User: The target is a DUF695 domain-containing protein from Pseudomonadota, possibly just one domain of it.

Target sequence: MRKIASLILIAINGNAGETKVMEAFDRKNLEIEDNWIYKEVGYKDSELIACFIKNIGASEISGHPKLNDLIYLTISYDPANEQGFPSDEDYKKLSDFQDIYIPKIELESDSIQVASVLKNGIYDFLFYVSNPDKFVGSTNKNNSKIKSFKVDLELSNDPKWEIYHDFP

Starting nanobody, numbered sequentially along the chain: QVQLQESGGGLVQPGGSLRLSCAASGLTYGVFLDSWYRQAPGKERELVATTSRNGRVTQYADSVKGRFTISRDNAKNTVSLQMNSLKPEDTAVYYCNLLNFGDASAEDYWGQGTQVTVSS

The structures and binding effects here are model predictions, so experiments might show something different. What happens with Y29→F, N97→E and A104→S together?

Advisor: This variant is computed to be strongly favorable and becomes the best design so far, so all three substitutions carry forward. In the binder's CDR3, N97 rested against target Y43, whereas E97 forms a salt bridge with target K119. Binder positions 29 and 104 let go of target D166, and the nanobody shifts, bringing its F32 against target K119. The new charge pair plausibly helps, but no substitution can be credited alone.

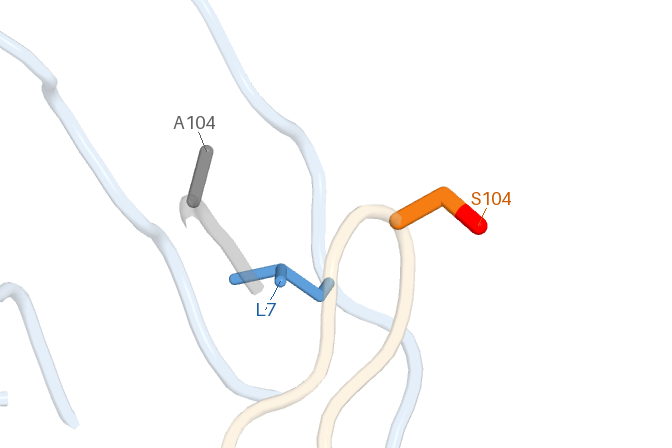
A104→S is shown near target L7, with the old binder laid onto the new pose, the old side chain gray, the new one orange and target residues blue. Each close-up shows one of several predicted models, with close polar atoms joined by dashes; the discussion ignores those that don't recur across predictions.

User: From there, what does T50→L do?

Advisor: It is expected to reduce affinity sharply. T50, in the binder's CDR2, sits against target N120, and with leucine the nanobody has no reliable predicted placement. The site may lack room for a larger, nonpolar side chain.

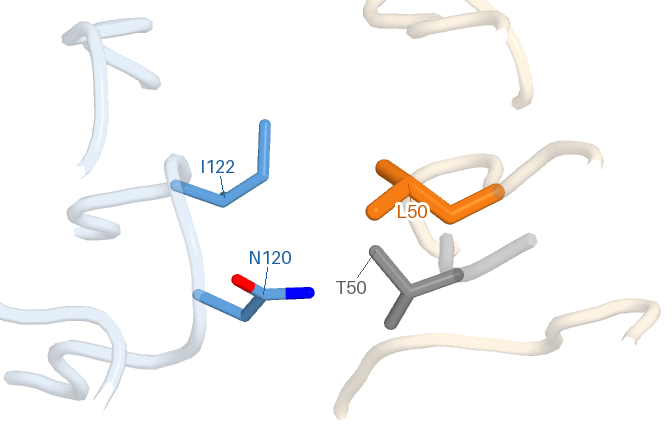
T50→L is shown with target N120 and I122.

User: How about S52→D, S105→D and D108→P?

Advisor: Against the best design so far, the combination is computed to be highly unfavorable. Binder D52 keeps serine's contact with target I122 but puts a negative charge near target D124. Binder P108 trades a hydrogen bond to target Y43 for packing against V41 and Y43, while binder D105 only grazes the target. The pose shifts. Charge repulsion and the lost bond are both possible causes.

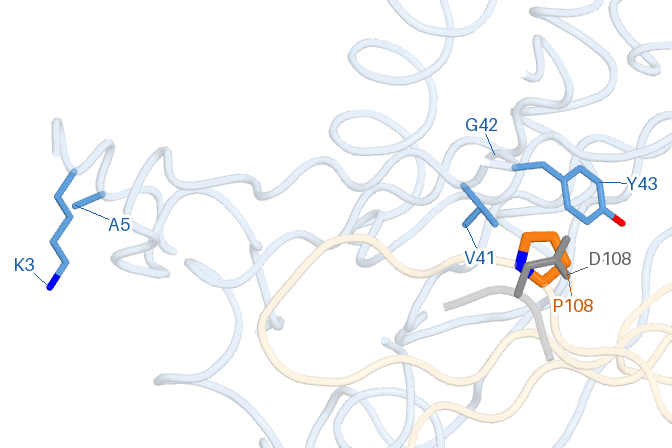
D108→P is shown with target V41, G42 and Y43.

User: What about V57→Y?

Advisor: This is expected to reduce affinity greatly. V57 in CDR2 nestles among target T74, I122 and D152, and tyrosine leaves the binding arrangement uncertain. Its ring is probably too bulky for a space that suits valine.

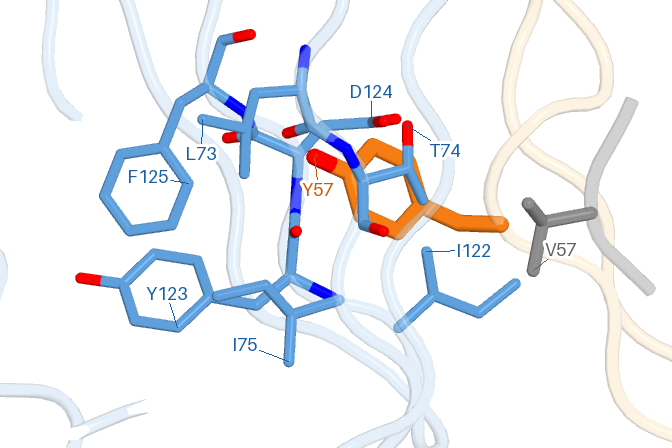
V57→Y is laid onto the earlier pose, near target T74, I122 and D124.

User: And T50→Y?

Advisor: Tyrosine is computed to be very unfavorable here. As with leucine, replacing the threonine that meets target N120 yields no dependable pose. Tyrosine retains a hydroxyl group, so the shared problem is more likely size.

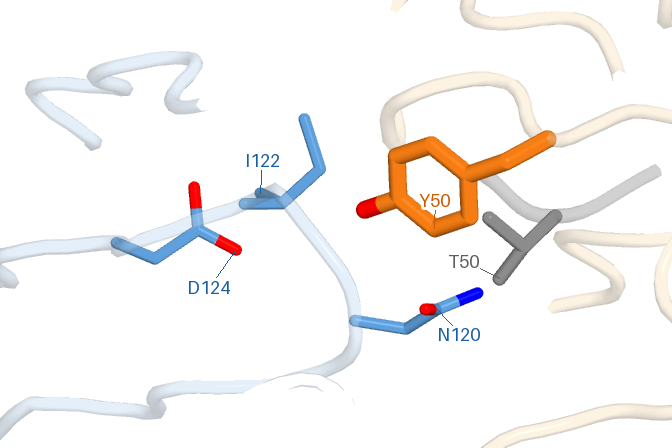
T50→Y appears beside target N120, I122 and D124.

User: What does D103→K do?

Advisor: The charge reversal is expected to reduce affinity substantially. D103 in CDR3 has no lasting target contact, and lysine merely brushes target D166. Yet the nanobody moves: its F32 leaves target F52 and K119, and its T50 leaves target N120, although other contacts form. The local contacts do not explain this movement.

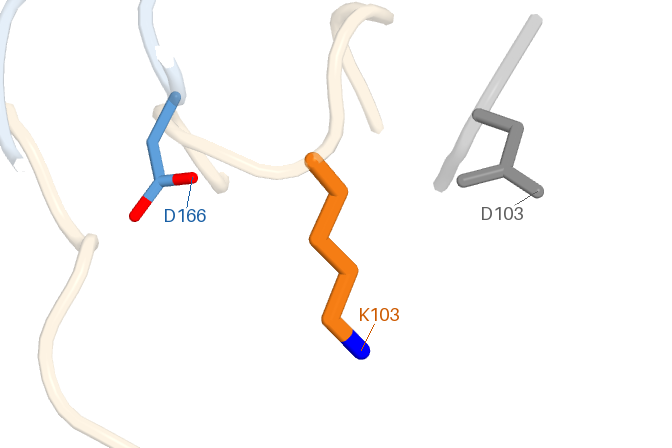
D103→K is shown near target D166, with the old binder laid onto the new pose.

User: How does L99→V fare?

Advisor: It is computed to be unfavorable. L99 in CDR3 lies against target V41, F52 and K119, while valine hardly reaches V41 and K119 and loses F52. The shorter side chain seems to leave this largely hydrophobic patch underfilled.

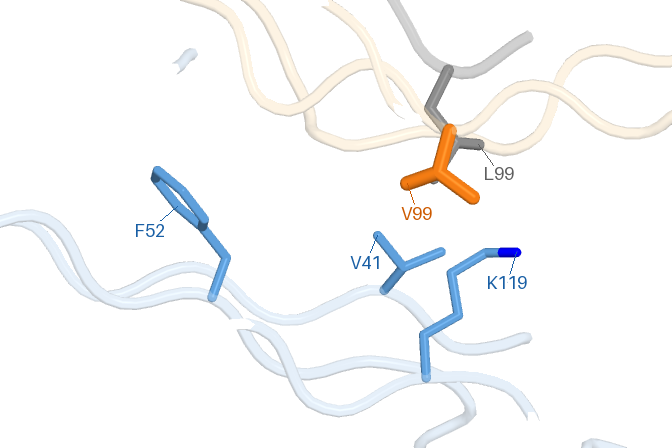
L99→V is shown with target V41, F52 and K119.

User: What happens with D108→S?

Advisor: Serine is expected to reduce affinity by a wide margin. The binder's hydrogen bond to target Y43 gives way to packing on that ring and a bond to the backbone of target G42. The pose shifts, and binder F32 and T50 lose packing contacts. Aspartate may help hold an orientation that suits the rest of the interface.

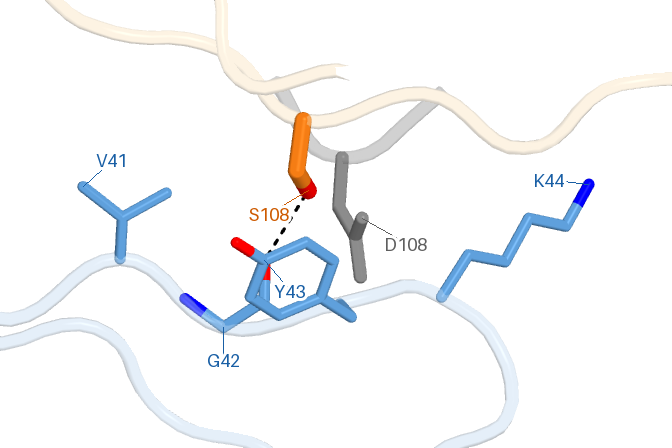
D108→S is shown near target G42 and Y43, with the old binder laid onto the new pose.

User: And G102→S?

Advisor: The substitution is computed to be roughly neutral, and the best design so far keeps glycine. G102 in CDR3 makes no persistent contact, and serine only skims target K39, apparently adding or disturbing little.

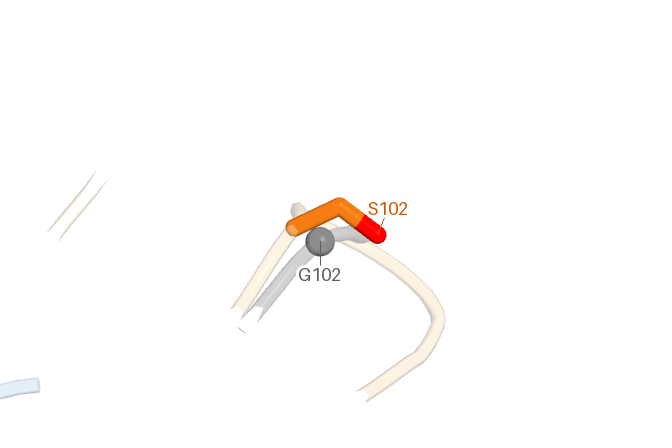
G102→S is shown with no target residue close enough to draw.

User: What about N54→R, S105→R and D108→L?

Advisor: Together they are expected to reduce affinity greatly. Binder R54 stays against target Y72 and replaces asparagine's hydrogen bond to target E154 with a salt bridge. Binder R105 finds no stable partner, and binder L108 swaps the hydrogen bond to target Y43 for packing on Y43 and I49. Nearby, binder R53 loses target D124 and F167. Any benefit from the salt bridge appears to be outweighed.

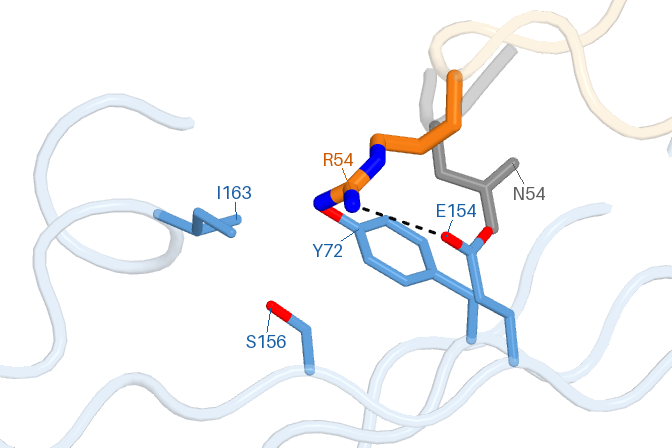
N54→R is shown with target Y72, E154, S156 and I163.

User: How do D34→M, V57→I and S105→G turn out?

Advisor: This variant is computed to be strongly unfavorable. D34 in CDR1 forms a salt bridge with target K119, whereas methionine makes no sustained contact. Binder I57 keeps valine's partners and also reaches target S76 and K150, and binder G105 stays clear of the target. The pose changes, pulling binder F32 off target F52 and K119. Losing the charge pair is a likely contributor, though it is not isolated.

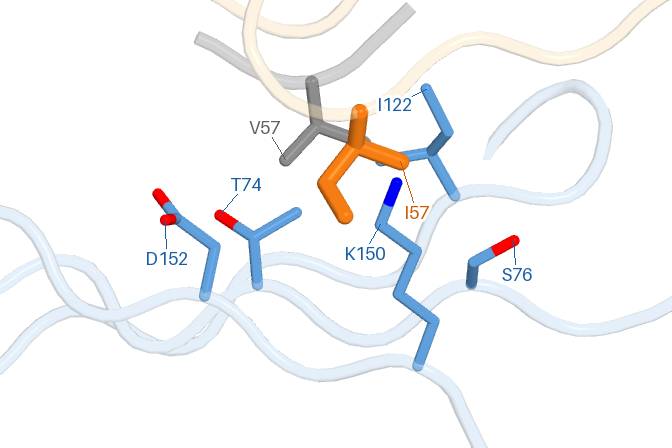
V57→I is shown among target T74, S76, I122, K150 and D152.

User: What about T51→E, V57→F and L99→P?

Advisor: The set is expected to reduce affinity severely. No trustworthy pose emerges, so new contacts cannot be assigned. Binder T51 had only a glancing contact with target I122, but binder V57 and L99 were both well packed. A ring at 57 may crowd the site, and proline at 99 may distort CDR3.

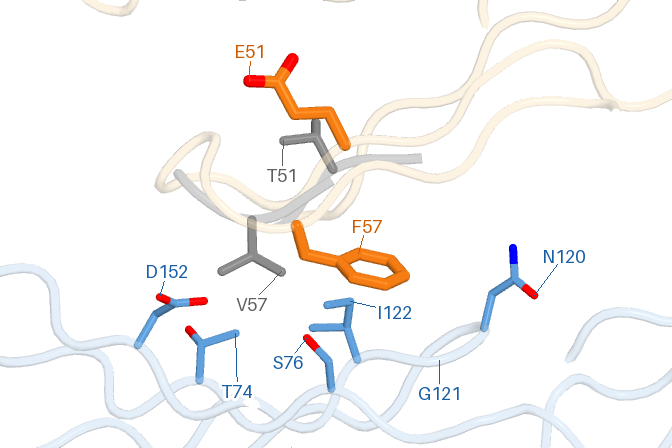
V57→F and T51→E are shown with target T74, I122 and D152.

User: What does D108→E do?

Advisor: It is computed to be highly unfavorable, despite preserving the charge. Glutamate leans on target Y43 without aspartate's hydrogen bond, and the nanobody repositions, breaking the salt bridge between its D34 and target K119. This suggests that side-chain length matters at 108 and negative charge alone is insufficient.

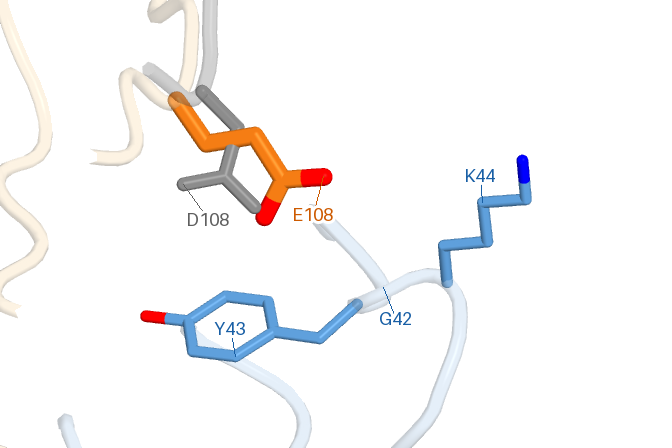
D108→E is shown near target G42, Y43 and K44, with the old binder laid onto the new pose.

User: And E97→K?

Advisor: Lysine is expected to reduce affinity drastically. Binder E97 pairs with target K119, and reversing its charge leaves no convincing pose. The likely reason is that attraction becomes repulsion, which supports a role for the acid at 97.

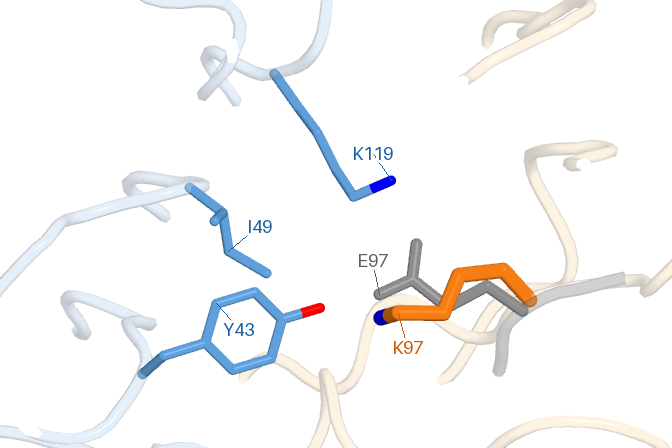
E97→K is laid onto the earlier pose, near target Y43, I49 and K119.

User: How about F32→Y, S52→D and V57→A?

Advisor: These are computed to be very unfavorable together, and the nanobody's placement becomes uncertain. Binder F32 lay against target F52, V117 and K119, where an added hydroxyl might be costly to bury. Binder D52 could again approach the like charge of target D124, and binder A57 offers less packing surface than valine. Their effects cannot be separated.

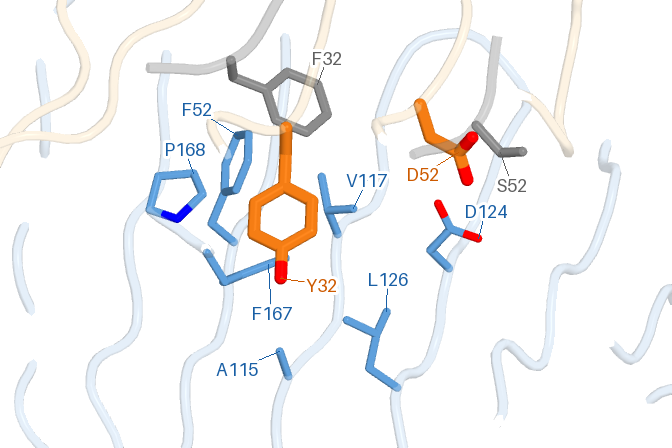
F32→Y and S52→D are laid onto the earlier pose, near target F52, V117 and D124.

User: What happens with F32→W?

Advisor: Tryptophan is expected to enhance affinity, and this variant becomes the best design so far. W32 in CDR1 keeps phenylalanine's contacts with target F52 and V117, gives up K119, and reaches F167 and P168. Its larger ring system probably covers this hydrophobic patch more fully. Elsewhere, binder S35 gains a hydrogen bond to target N120, and binder R53 exchanges target D124 and F167 for a hydrogen bond to Y72 and packing on I163.

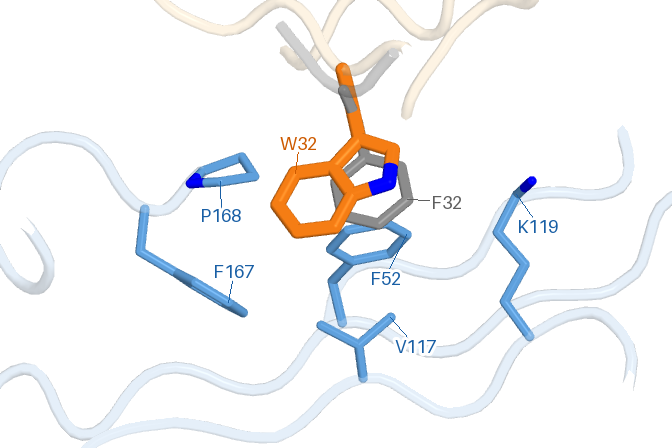
F32→W is shown with target F52, V117, K119, F167 and P168.

User: From that design, what about W32→F, D34→S and D108→H?

Advisor: The combination is computed to be strongly unfavorable. The pose shifts, and binder F32 holds none of tryptophan's contacts. Binder S34 scarcely meets target K119, so that salt bridge is gone. Binder H108 settles against target V41 and Y43 and bonds to the G42 backbone, where D108 only lightly touched Y43 in the tryptophan design. Those gains apparently fail to offset the losses.

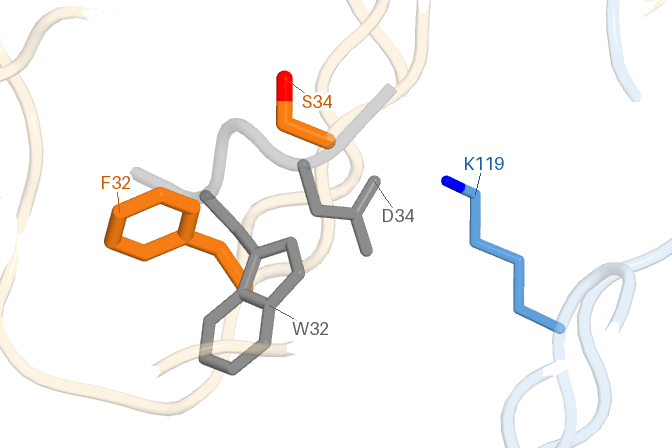
W32→F and D34→S are shown near target K119, with the old binder laid onto the new pose.

User: Which design is best overall?

Advisor: The one carrying Y29→F, F32→W, N97→E and A104→S. Together these substitutions are expected to enhance affinity greatly over the start, and the interface is predicted with confidence.

Its sequence is: QVQLQESGGGLVQPGGSLRLSCAASGLTFGVWLDSWYRQAPGKERELVATTSRNGRVTQYADSVKGRFTISRDNAKNTVSLQMNSLKPEDTAVYYCELLNFGDSSAEDYWGQGTQVTVSS

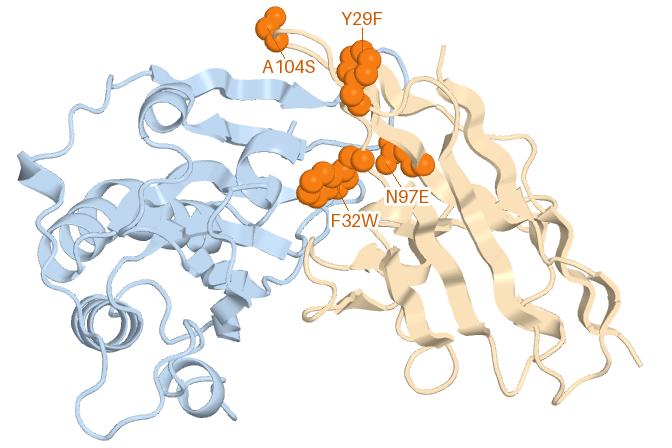
The whole complex shows the target in pale blue and the binder in pale orange, with side chains that differ from the start as orange spheres.

User: What does this target want from a binder?

Advisor: The predictions favor acidic side chains at binder 34 and 97, both paired with target K119, next to a well-covered hydrophobic patch. Binder W32 covers target F52, V117, F167 and P168, while binder L99 and F101 lie against target V41 and F52. Tryptophan is preferred to phenylalanine at 32, and leucine to valine at 99.

In CDR2, they favor compact residues: binder T50 against target N120, and binder S52 and V57 against target I122. Polar contacts surround these, from binder S35 and Y37 to target N120, and from binder R53, N54 and R56 to target Y72, E154 and D152, respectively. Aspartate is also preferred at binder 103 and 108, although neither makes much contact in the final complex.

The predictions argue against bulky side chains at binder 50 or 57, lysine at 97 or 103, and, less certainly, an acid at 52 near target D124. They also suggest that a new local contact is a poor trade when it displaces the packing and salt bridges around target F52 and K119.